# Reshaping a nanobody against an Emiliania huxleyi RAP domain-containing protein

The starting design is a 121-residue nanobody that sits across a loop and a helical surface of its target, a RAP domain-containing protein from Emiliania huxleyi. The structures are computed, and the binding effects, however plausible, are only predictions.

Target: MQDTQVTISEFQRSVAVALAAVQHGFEEEHLEPRTGYSIDLALPSSRVAVEVDGPSHFLLPDGRGVRKPNGSTLLKRRLLAAAGWRVISVPFYEWDGFATAKERQTYLQGAVAPLLG

Starting nanobody: QVQLVESGGGLVQAGGSLRLSCAASGFTGRIDIMHWYRQAPGKEREWVAAINSEIGSTHYADSVKGRFTISRDNAKNTVYLQMNSLKPEDTAVYYCNVWILGDDGSIPEYWGQGTQVTVSS

Co-folded model of the target and the binder:
């Protein structure tokens, strides 16, 4: 399994680094046993899934502006939710807009901390 | 009404093989996730194998890896469990479990009634 899917994107790595600064105990590429999906960054004890959504997860509308998740991305989120996970999406177009490590850490803390129990 | 009917169980000698089937009926649309579970006497129900129709992945509990294979036939709405190199500890009632996306966005879960597998030493 060293094909195009093996590129641990610099995007996912940067999210993992920022998450590690504000949260401990997450697993990368966690195989979720009830659905068979791989969760990019998982907090299994809290059942929080942080999905690092690159360009391939979104529709590319002709117009401009709002990017909508594609059908497969929406289905994954629904199936993970049915398995008891709370799913946070980190879209590439938001992540690329942060200028500092602190902004990235604050974003993740704000998204994750309310879901921790 | 969604119905799941397991079949293919029985008595087999250790080292033998069985192929379980789970036929699903009474629904429209697509089954998204299919599982096999098992429950041995006096024990909690445990997960055995899963197949995700969306991504085509299969995965297995460690206790059965390399011996069991889950597969499906979409045209027949049937999931299979090929069980090879059976051991007495595989003795259990085997249950089919499916997840089907509902029109309202819910994903209800359905269970079959089970089929008995007994592996003699």
């Amino acid at each position: 399994m060293q094909d195009t899917q093996v590129t641990i994107s610099e995007f996912q790595r940067s999210v993992a680094v920022a998450l590690a600064a504000v949260q401990h105990g997450f697993e990368e590429e966690h195989l979720e046993p009830r659905t068979g999906y791989s969760i990019d960054l998982a907090l299994p004890s809290s059942r929080v899934a942080v999905e690092v959504d690159g360009p391939s997860h979104f529709l590319l509308p002709d117009g401009r502006g709002v990017r909508k998740p594609n059908g497969s991305t929406l289905l994954k989120r629904r199936l993970l939710a049915a398995a008891g996970w709370r799913v946070i999406s980190v879209p590439f177009y938001e992540w690329d807009g942060f200028a500092t490590a602190k902004e990235r850490q604050t974003y993740l803390q704000g998204a994750v901390a309310p879901l921790l129990g | 009404q969604v119905q799941l009917v397991e079949s293919g169980g029985g008595l087999v000698q250790a080292g033998g093989s069985l192929r379980l089937s789970c036929a699903a009926s009474g629904f429209t649309g697509r089954i998204d996730i299919m599982h096999w579970y098992r429950q041995a006497p006096g024990k909690e129900r445990e997960w055995v194998a899963a197949i995700n129709s969306e991504i085509g992945s299969t995965h297995y509990a460690d206790s059965v890896k390399g011996r069991f294979t889950i597969s499906r036939d979409n045209a027949k709405n049937t999931v299979y469990l090929q069980m090879n190199s059976l051991k007495p500890e595989d003795t259990a009632v085997y249950y089919c479990n499916v997840w089907i996306l509902g029109d309202d966005g819910s994903i209800p879960e359905y269970w079959g009634q089970g089929t008995q597998v007994t592996v003699s030493s």

Numbering is sequential along each chain, not an antibody scheme. The nanobody's His35 and Asn52 hydrogen-bond to the target's loop backbone at Arg34 and Thr35, while its Ile33 and Trp99 bridge from that loop to helical Leu79. Replacements are always in the nanobody, each made on the template, the best design so far.

## Pro for Ile33, Phe for Leu101, Ser for Glu109

We begin with proline in place of Ile33, phenylalanine in place of Leu101 and serine in place of Glu109. On the target, Ile33 rests against Thr35 and Leu79, Leu101 grazes Leu75 and Arg78, and Glu109 salt-bridges Arg34.

Predicted binding deteriorates sharply versus the template. No reliable pose emerges, though a distorted CDR1 or the missing charge could contribute.

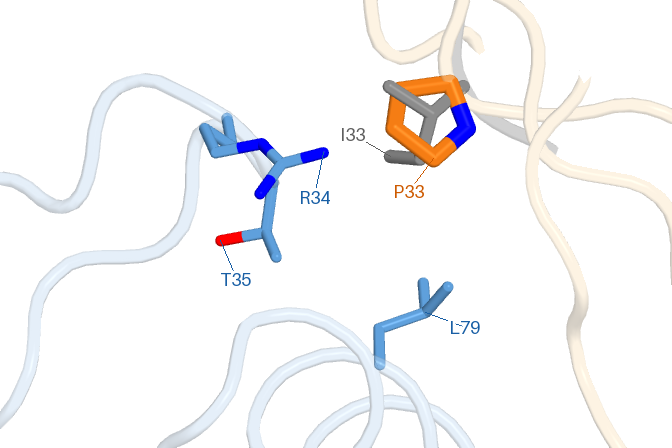
Proline in place of Ile33, old side chain gray and new orange, with target Arg34, Thr35 and Leu79 in blue. These views use one predicted model apiece and draw its polar contacts as dashes; a bond that most other predictions lack is treated as absent in the text.

## Met for Asp32, Val for Trp99

Methionine goes in place of Asp32, which touches target Leu79, and valine in place of Trp99, which spans target Arg34, Thr35, Leu79, Ala82 and Ala83.

All told, the variant is predicted to bind far more weakly. Its placement is uncertain, but valine seems too small to cover the indole's footprint.

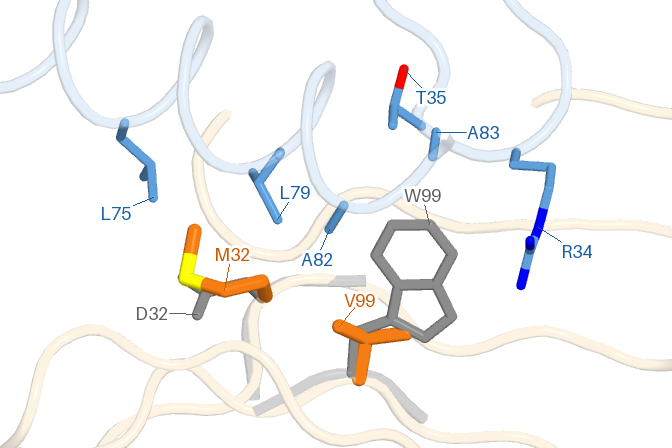
Valine for Trp99 and methionine for Asp32, laid onto the earlier pose, near target Arg34, Leu79 and Ala82.

## Ser for Glu54, Tyr for Ile55

In CDR2, serine goes in place of Glu54 and tyrosine in place of Ile55. Glu54 hydrogen-bonds to target Ser72 and meets Leu75; Ile55 leans on target Tyr37.

The computed call for this pair is that binding is down. Without a trustworthy pose, contacts cannot say why.

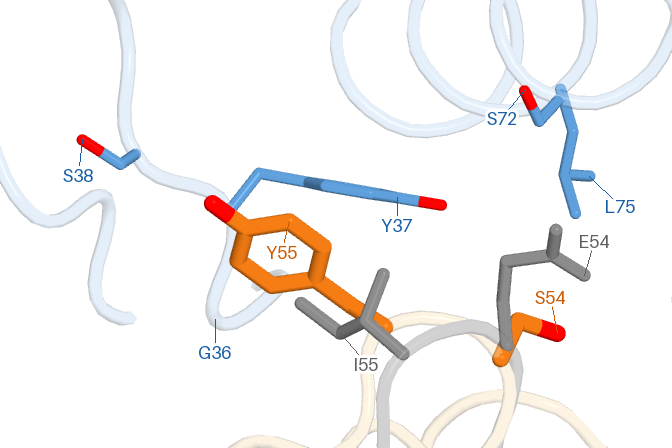
Tyrosine for Ile55 and serine for Glu54, with target Tyr37, Ser72 and Leu75.

## Val for Asp32, Thr for Leu101

This design has valine in place of Asp32, beside target Leu79, and threonine in place of Leu101, which skims target Leu75 and Arg78.

Predicted binding improves, and this becomes the template. Val32 keeps the Leu79 contact, while Thr101 makes no lasting one. The backbones of nanobody Gly105 and Ser106 now hydrogen-bond to target Arg78, although Glu54 loses target Ser72. Valine probably suits a leucine neighbour better than a carboxylate does, but either replacement could be responsible.

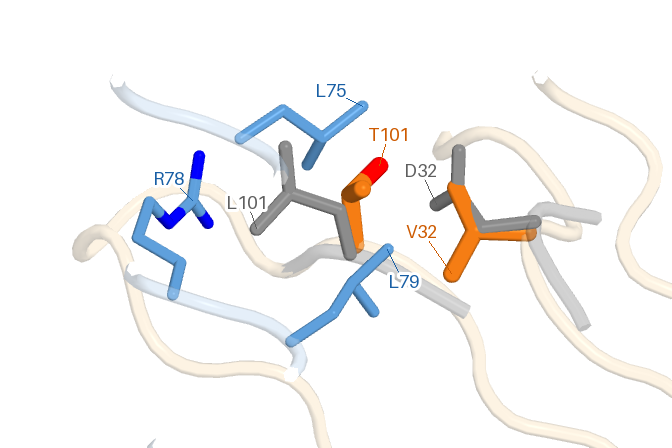
Valine for Asp32 and threonine for Leu101, with target Leu75, Arg78 and Leu79.

## Phe for Trp99, Leu for Ile107

Next come phenylalanine in place of Trp99, which bridges the target's loop and helix, and leucine in place of Ile107, which lies against target Arg78 and Leu79.

Overall, the variant is expected to bind much more weakly, and it finds no dependable pose. Both replacements stay hydrophobic, so shape may matter here.

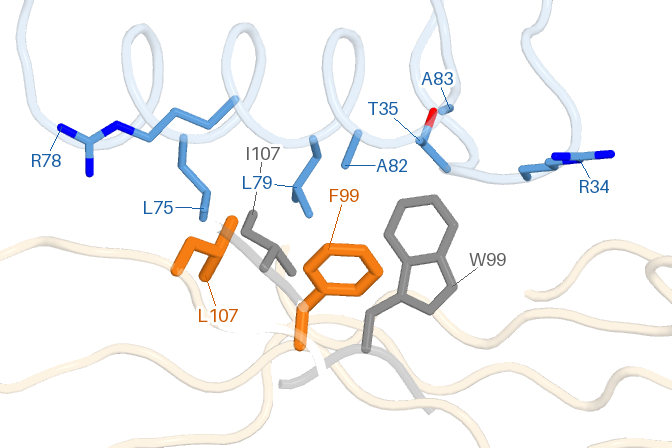
Phenylalanine for Trp99 and leucine for Ile107, with target Arg34, Arg78, Leu79 and Ala82.

## Thr for Ile33, Ala for Gly102, Tyr for Ile107

Here we have threonine in place of Ile33, alanine in place of Gly102 and tyrosine in place of Ile107. Both isoleucines touch target Leu79; Gly102 brushes target Arg78.

The prediction is that binding is far down. The pose is unresolved, but adding polarity and bulk around that leucine may be costly.

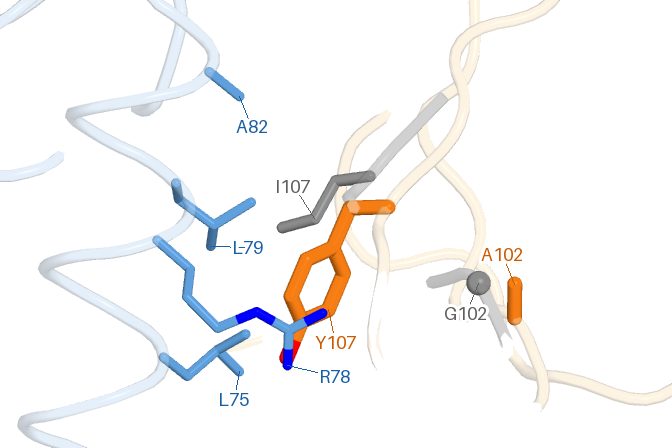
Tyrosine for Ile107 and alanine for Gly102, laid onto the earlier pose, near target Arg78 and Leu79.

## Ala for Arg30, Leu for Ser57, Arg for Ser106

Alanine goes in place of Arg30, leucine in place of Ser57 and arginine in place of Ser106. The first two graze target Leu75 and Gly36 respectively; Ser106's backbone bonds to target Arg78.

Predicted binding holds steady, and the template stays. Ala30 has no persistent contact, Leu57 settles against Gly36, and Arg106 only skims Arg78. Small gains and losses may cancel.

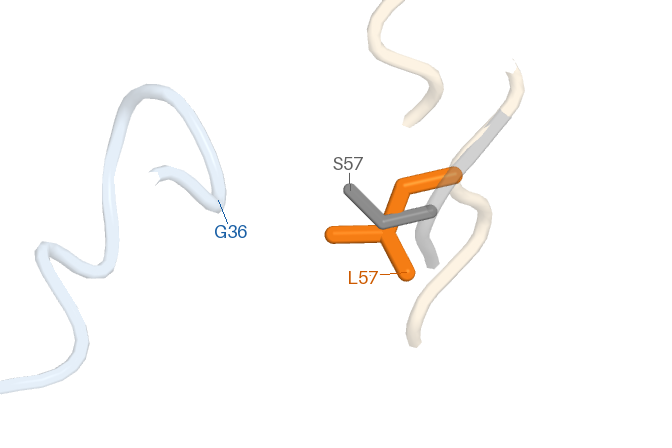
Leucine for Ser57, beside target Gly36.

## Tyr for Ala50, Ile for Trp99

This design puts tyrosine in place of Ala50, which has no regular target contact, and isoleucine in place of the bridging Trp99.

On balance, the variant is predicted to bind far more weakly, with no credible pose. Losing the indole is again suspect, though the tyrosine could also crowd the interface.

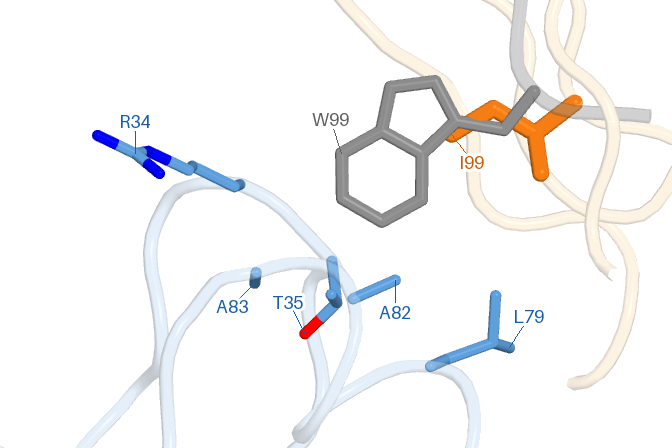
Isoleucine for Trp99, with target Arg34, Thr35, Leu79, Ala82 and Ala83.

## Ser for His59, Ser for Asp104, Glu for Pro108

Serines go in place of His59 and Asp104, and glutamate in place of Pro108. In this template His59 just reaches target Gly36; the others make no consistent contact.

The computed call is that binding is up, making this the template. Ser59 nestles against target Pro33 and hydrogen-bonds to its backbone, while Ser104 and Glu108 remain unengaged. Nanobody Ser57 gains a bond to target Gly36's backbone, Val32 reaches target Leu75 and Ile107 reaches target Ala82, though Ser106 lets go of target Arg78. The small hydroxyl at 59 plausibly fits the loop better, but it is not tested alone.

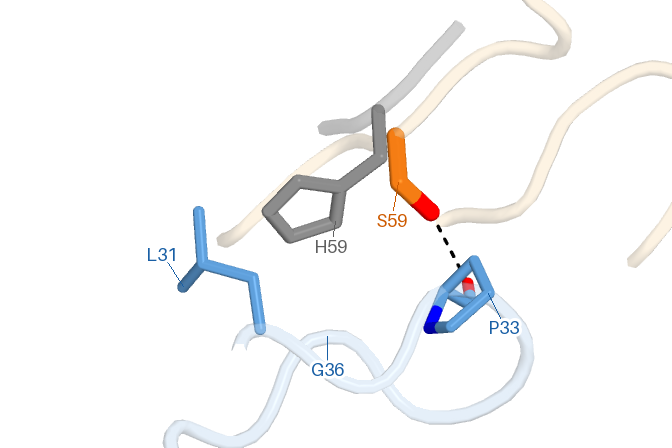
Serine for His59, with target Leu31, Pro33 and Gly36.

## Phe for Trp99, Asn for Gly105

Now phenylalanine in place of the bridging Trp99 comes with asparagine in place of Gly105, which at this point only grazes target Arg78.

Predicted binding deteriorates versus the template. Phe99 holds target Leu79 and Ala82 but loses Arg34, Thr35 and Ala83. Asn105's backbone bonds to Arg78, and nanobody Trp47 and Ala50 meet Arg34, yet Ser57's bond and Ile107's Ala82 contact disappear. A single ring seems too short to join helix and loop.

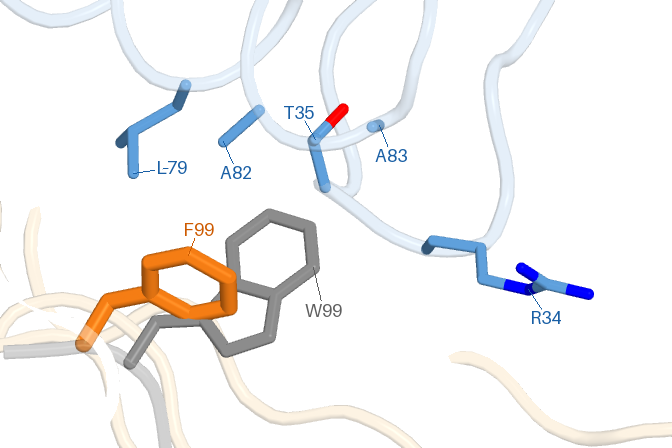
Phenylalanine for Trp99, with target Arg34, Thr35, Leu79, Ala82 and Ala83.

## Met for Ile33, Thr for Asn52, Phe for Gly105

Methionine goes in place of Ile33, threonine in place of Asn52 and phenylalanine in place of Gly105. Ile33 touches target Thr35 and Leu79, Asn52 bonds to Thr35's backbone, and Gly105 brushes target Arg78.

All told, the variant is expected to bind far more weakly. No pose is convincing, though disturbing both partners of Thr35 is a possible cause.

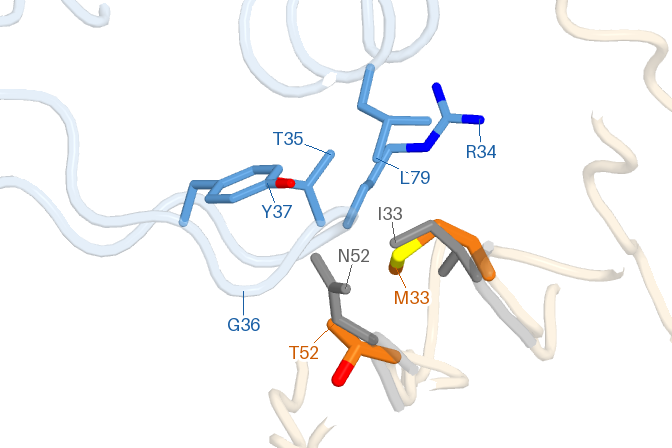
Methionine for Ile33 and threonine for Asn52, with target Thr35, Gly36 and Leu79.

## Tyr for Trp99, Arg for Glu109

This design has tyrosine in place of the bridging Trp99 and arginine in place of Glu109, now only lightly touching target Arg34.

The prediction is that binding is steeply down. Like phenylalanine, Tyr99 keeps only target Leu79 and Ala82, and Arg109 skims Ala82. Nanobody Trp47 and Ile55 gain loop contacts, but Val32 loses target Leu75 and Ser57 its bond. Charge repulsion from Arg34 may compound the smaller ring's shortfall.

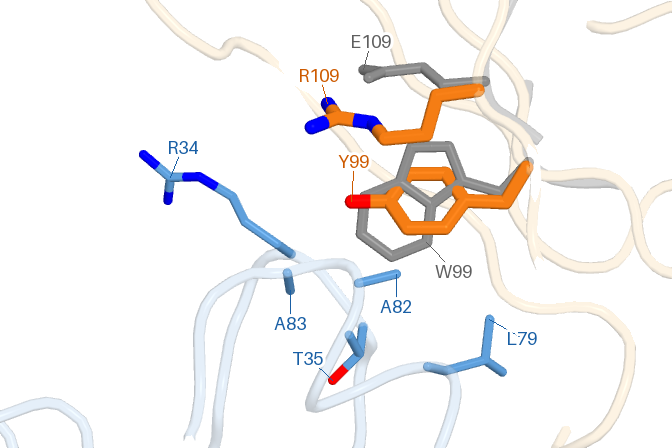
Tyrosine for Trp99 and arginine for Glu109, with target Arg34, Leu79 and Ala82.

## Ser for Asn52, Val for Ile55

Serine goes in place of Asn52, which bonds to target Thr35's backbone, and valine in place of Ile55, which rests on target Tyr37.

Predicted binding falls below the template's. Ser52 preserves the bond, and Val55 touches both Gly36 and Tyr37. Nanobody Trp47 and Ala50 meet target Arg34, while Val32's Leu75 contact and Ser57's bond vanish. The replacements' own contacts don't explain the decline; the nanobody may have shifted.

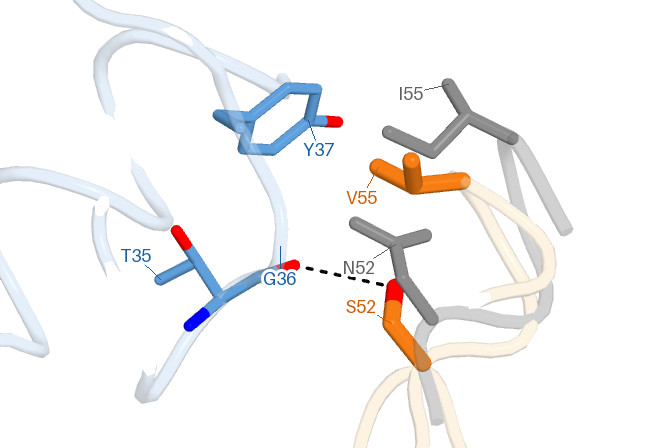
Valine for Ile55 and serine for Asn52, with target Thr35, Gly36 and Tyr37.

## Leu for Ile55, Leu for Ile107

Leucines go in place of Ile55, against target Tyr37, and Ile107, against target Arg78, Leu79 and Ala82.

Overall, the variant is predicted to bind much more weakly. Leu55 retains Tyr37 and nanobody Trp47 gains target Arg34, but Leu107 keeps only Leu79. Moving the side-chain branch apparently spoils the fit along the helix.

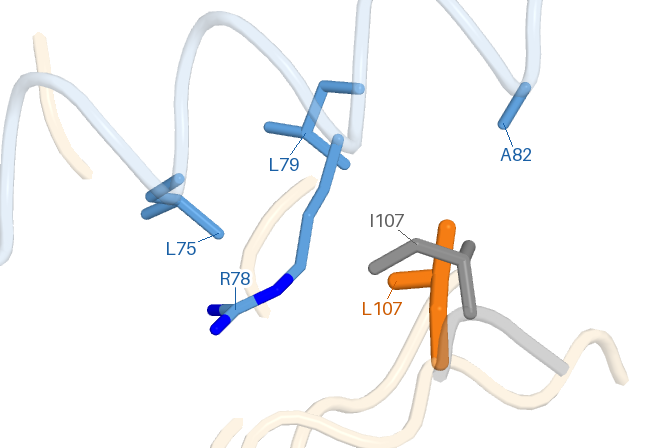
Leucine for Ile107, with target Arg78, Leu79 and Ala82.

## Tyr for Ile33, His for Asn52, Gln for Glu109

Here tyrosine goes in place of Ile33, histidine in place of Asn52 and glutamine in place of Glu109. The first two contact target Thr35, Ile33 also meets Leu79, and Glu109 grazes target Arg34.

The computed call is that binding is far down. No reliable pose results; the new rings may crowd the loop.

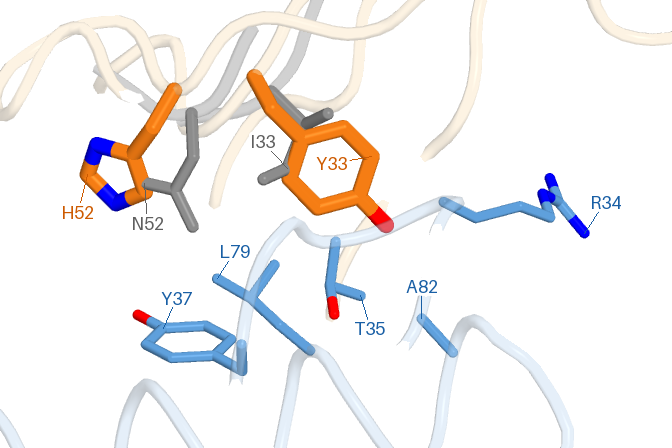
Tyrosine for Ile33 and histidine for Asn52, laid onto the earlier pose, near target Thr35, Tyr37 and Leu79.

## Val for Ile33, Leu for Ile107

Valine goes in place of Ile33, between target Thr35 and Leu79, and leucine in place of Ile107, along target Arg78, Leu79 and Ala82.

Predicted binding deteriorates versus the template. Both new residues touch only Leu79, although nanobody Ala50 gains target Arg34 and Ser57 leans on target Gly36. Each isoleucine's shape seems to give reach that its close relative lacks.

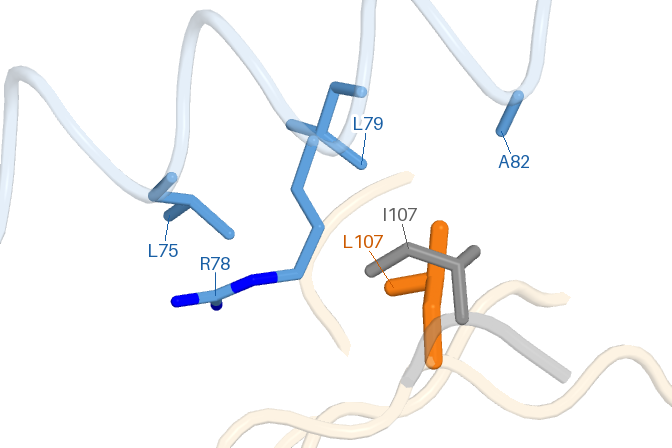
Leucine for Ile107, with target Leu75, Arg78, Leu79 and Ala82.

## What the target wants

The best design carries Val32, Ser59, Thr101, Ser104 and Glu108. It is predicted to bind far better than the start, with moderate confidence in the modelled interface.

Final nanobody: QVQLVESGGGLVQAGGSLRLSCAASGFTGRIVIMHWYRQAPGKEREWVAAINSEIGSTSYADSVKGRFTISRDNAKNTVYLQMNSLKPEDTAVYYCNVWITGDSGSIEEYWGQGTQVTVSS

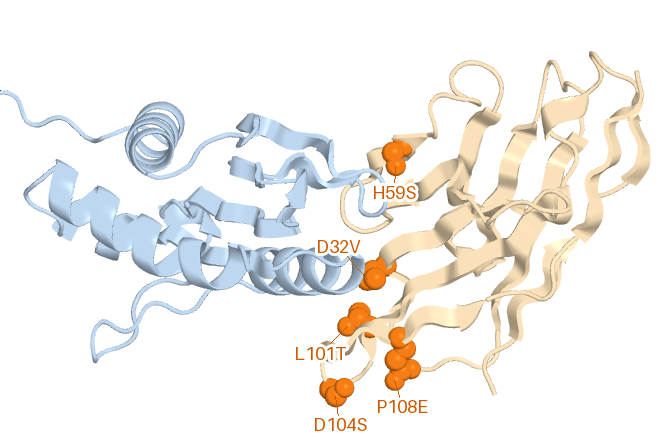
The final complex, target pale blue and nanobody pale orange, with side chains changed from the start as orange spheres.

The predictions favor a closely fitted hydrophobic cluster around target Leu79: tryptophan at nanobody position 99 to span helix and loop, isoleucines at 33 and 107, and probably valine at 32. Along the target's Pro33 to Gly36 backbone, they favor hydrogen-bonding side chains, namely the nanobody's His35, Asn52, Ser57 and Ser59. Its Ile55 covers target Tyr37, while its framework Tyr37 bonds to target Arg34 and Trp47 meets target Pro33.

They disfavor shrinking Trp99, reshaping Ile33, Ile55 or Ile107, and replacing Asn52 or Glu109. Since replacements always come in groups, these single-position preferences remain inferences, best supported at 33, 99 and 107, where even conservative changes lose contacts.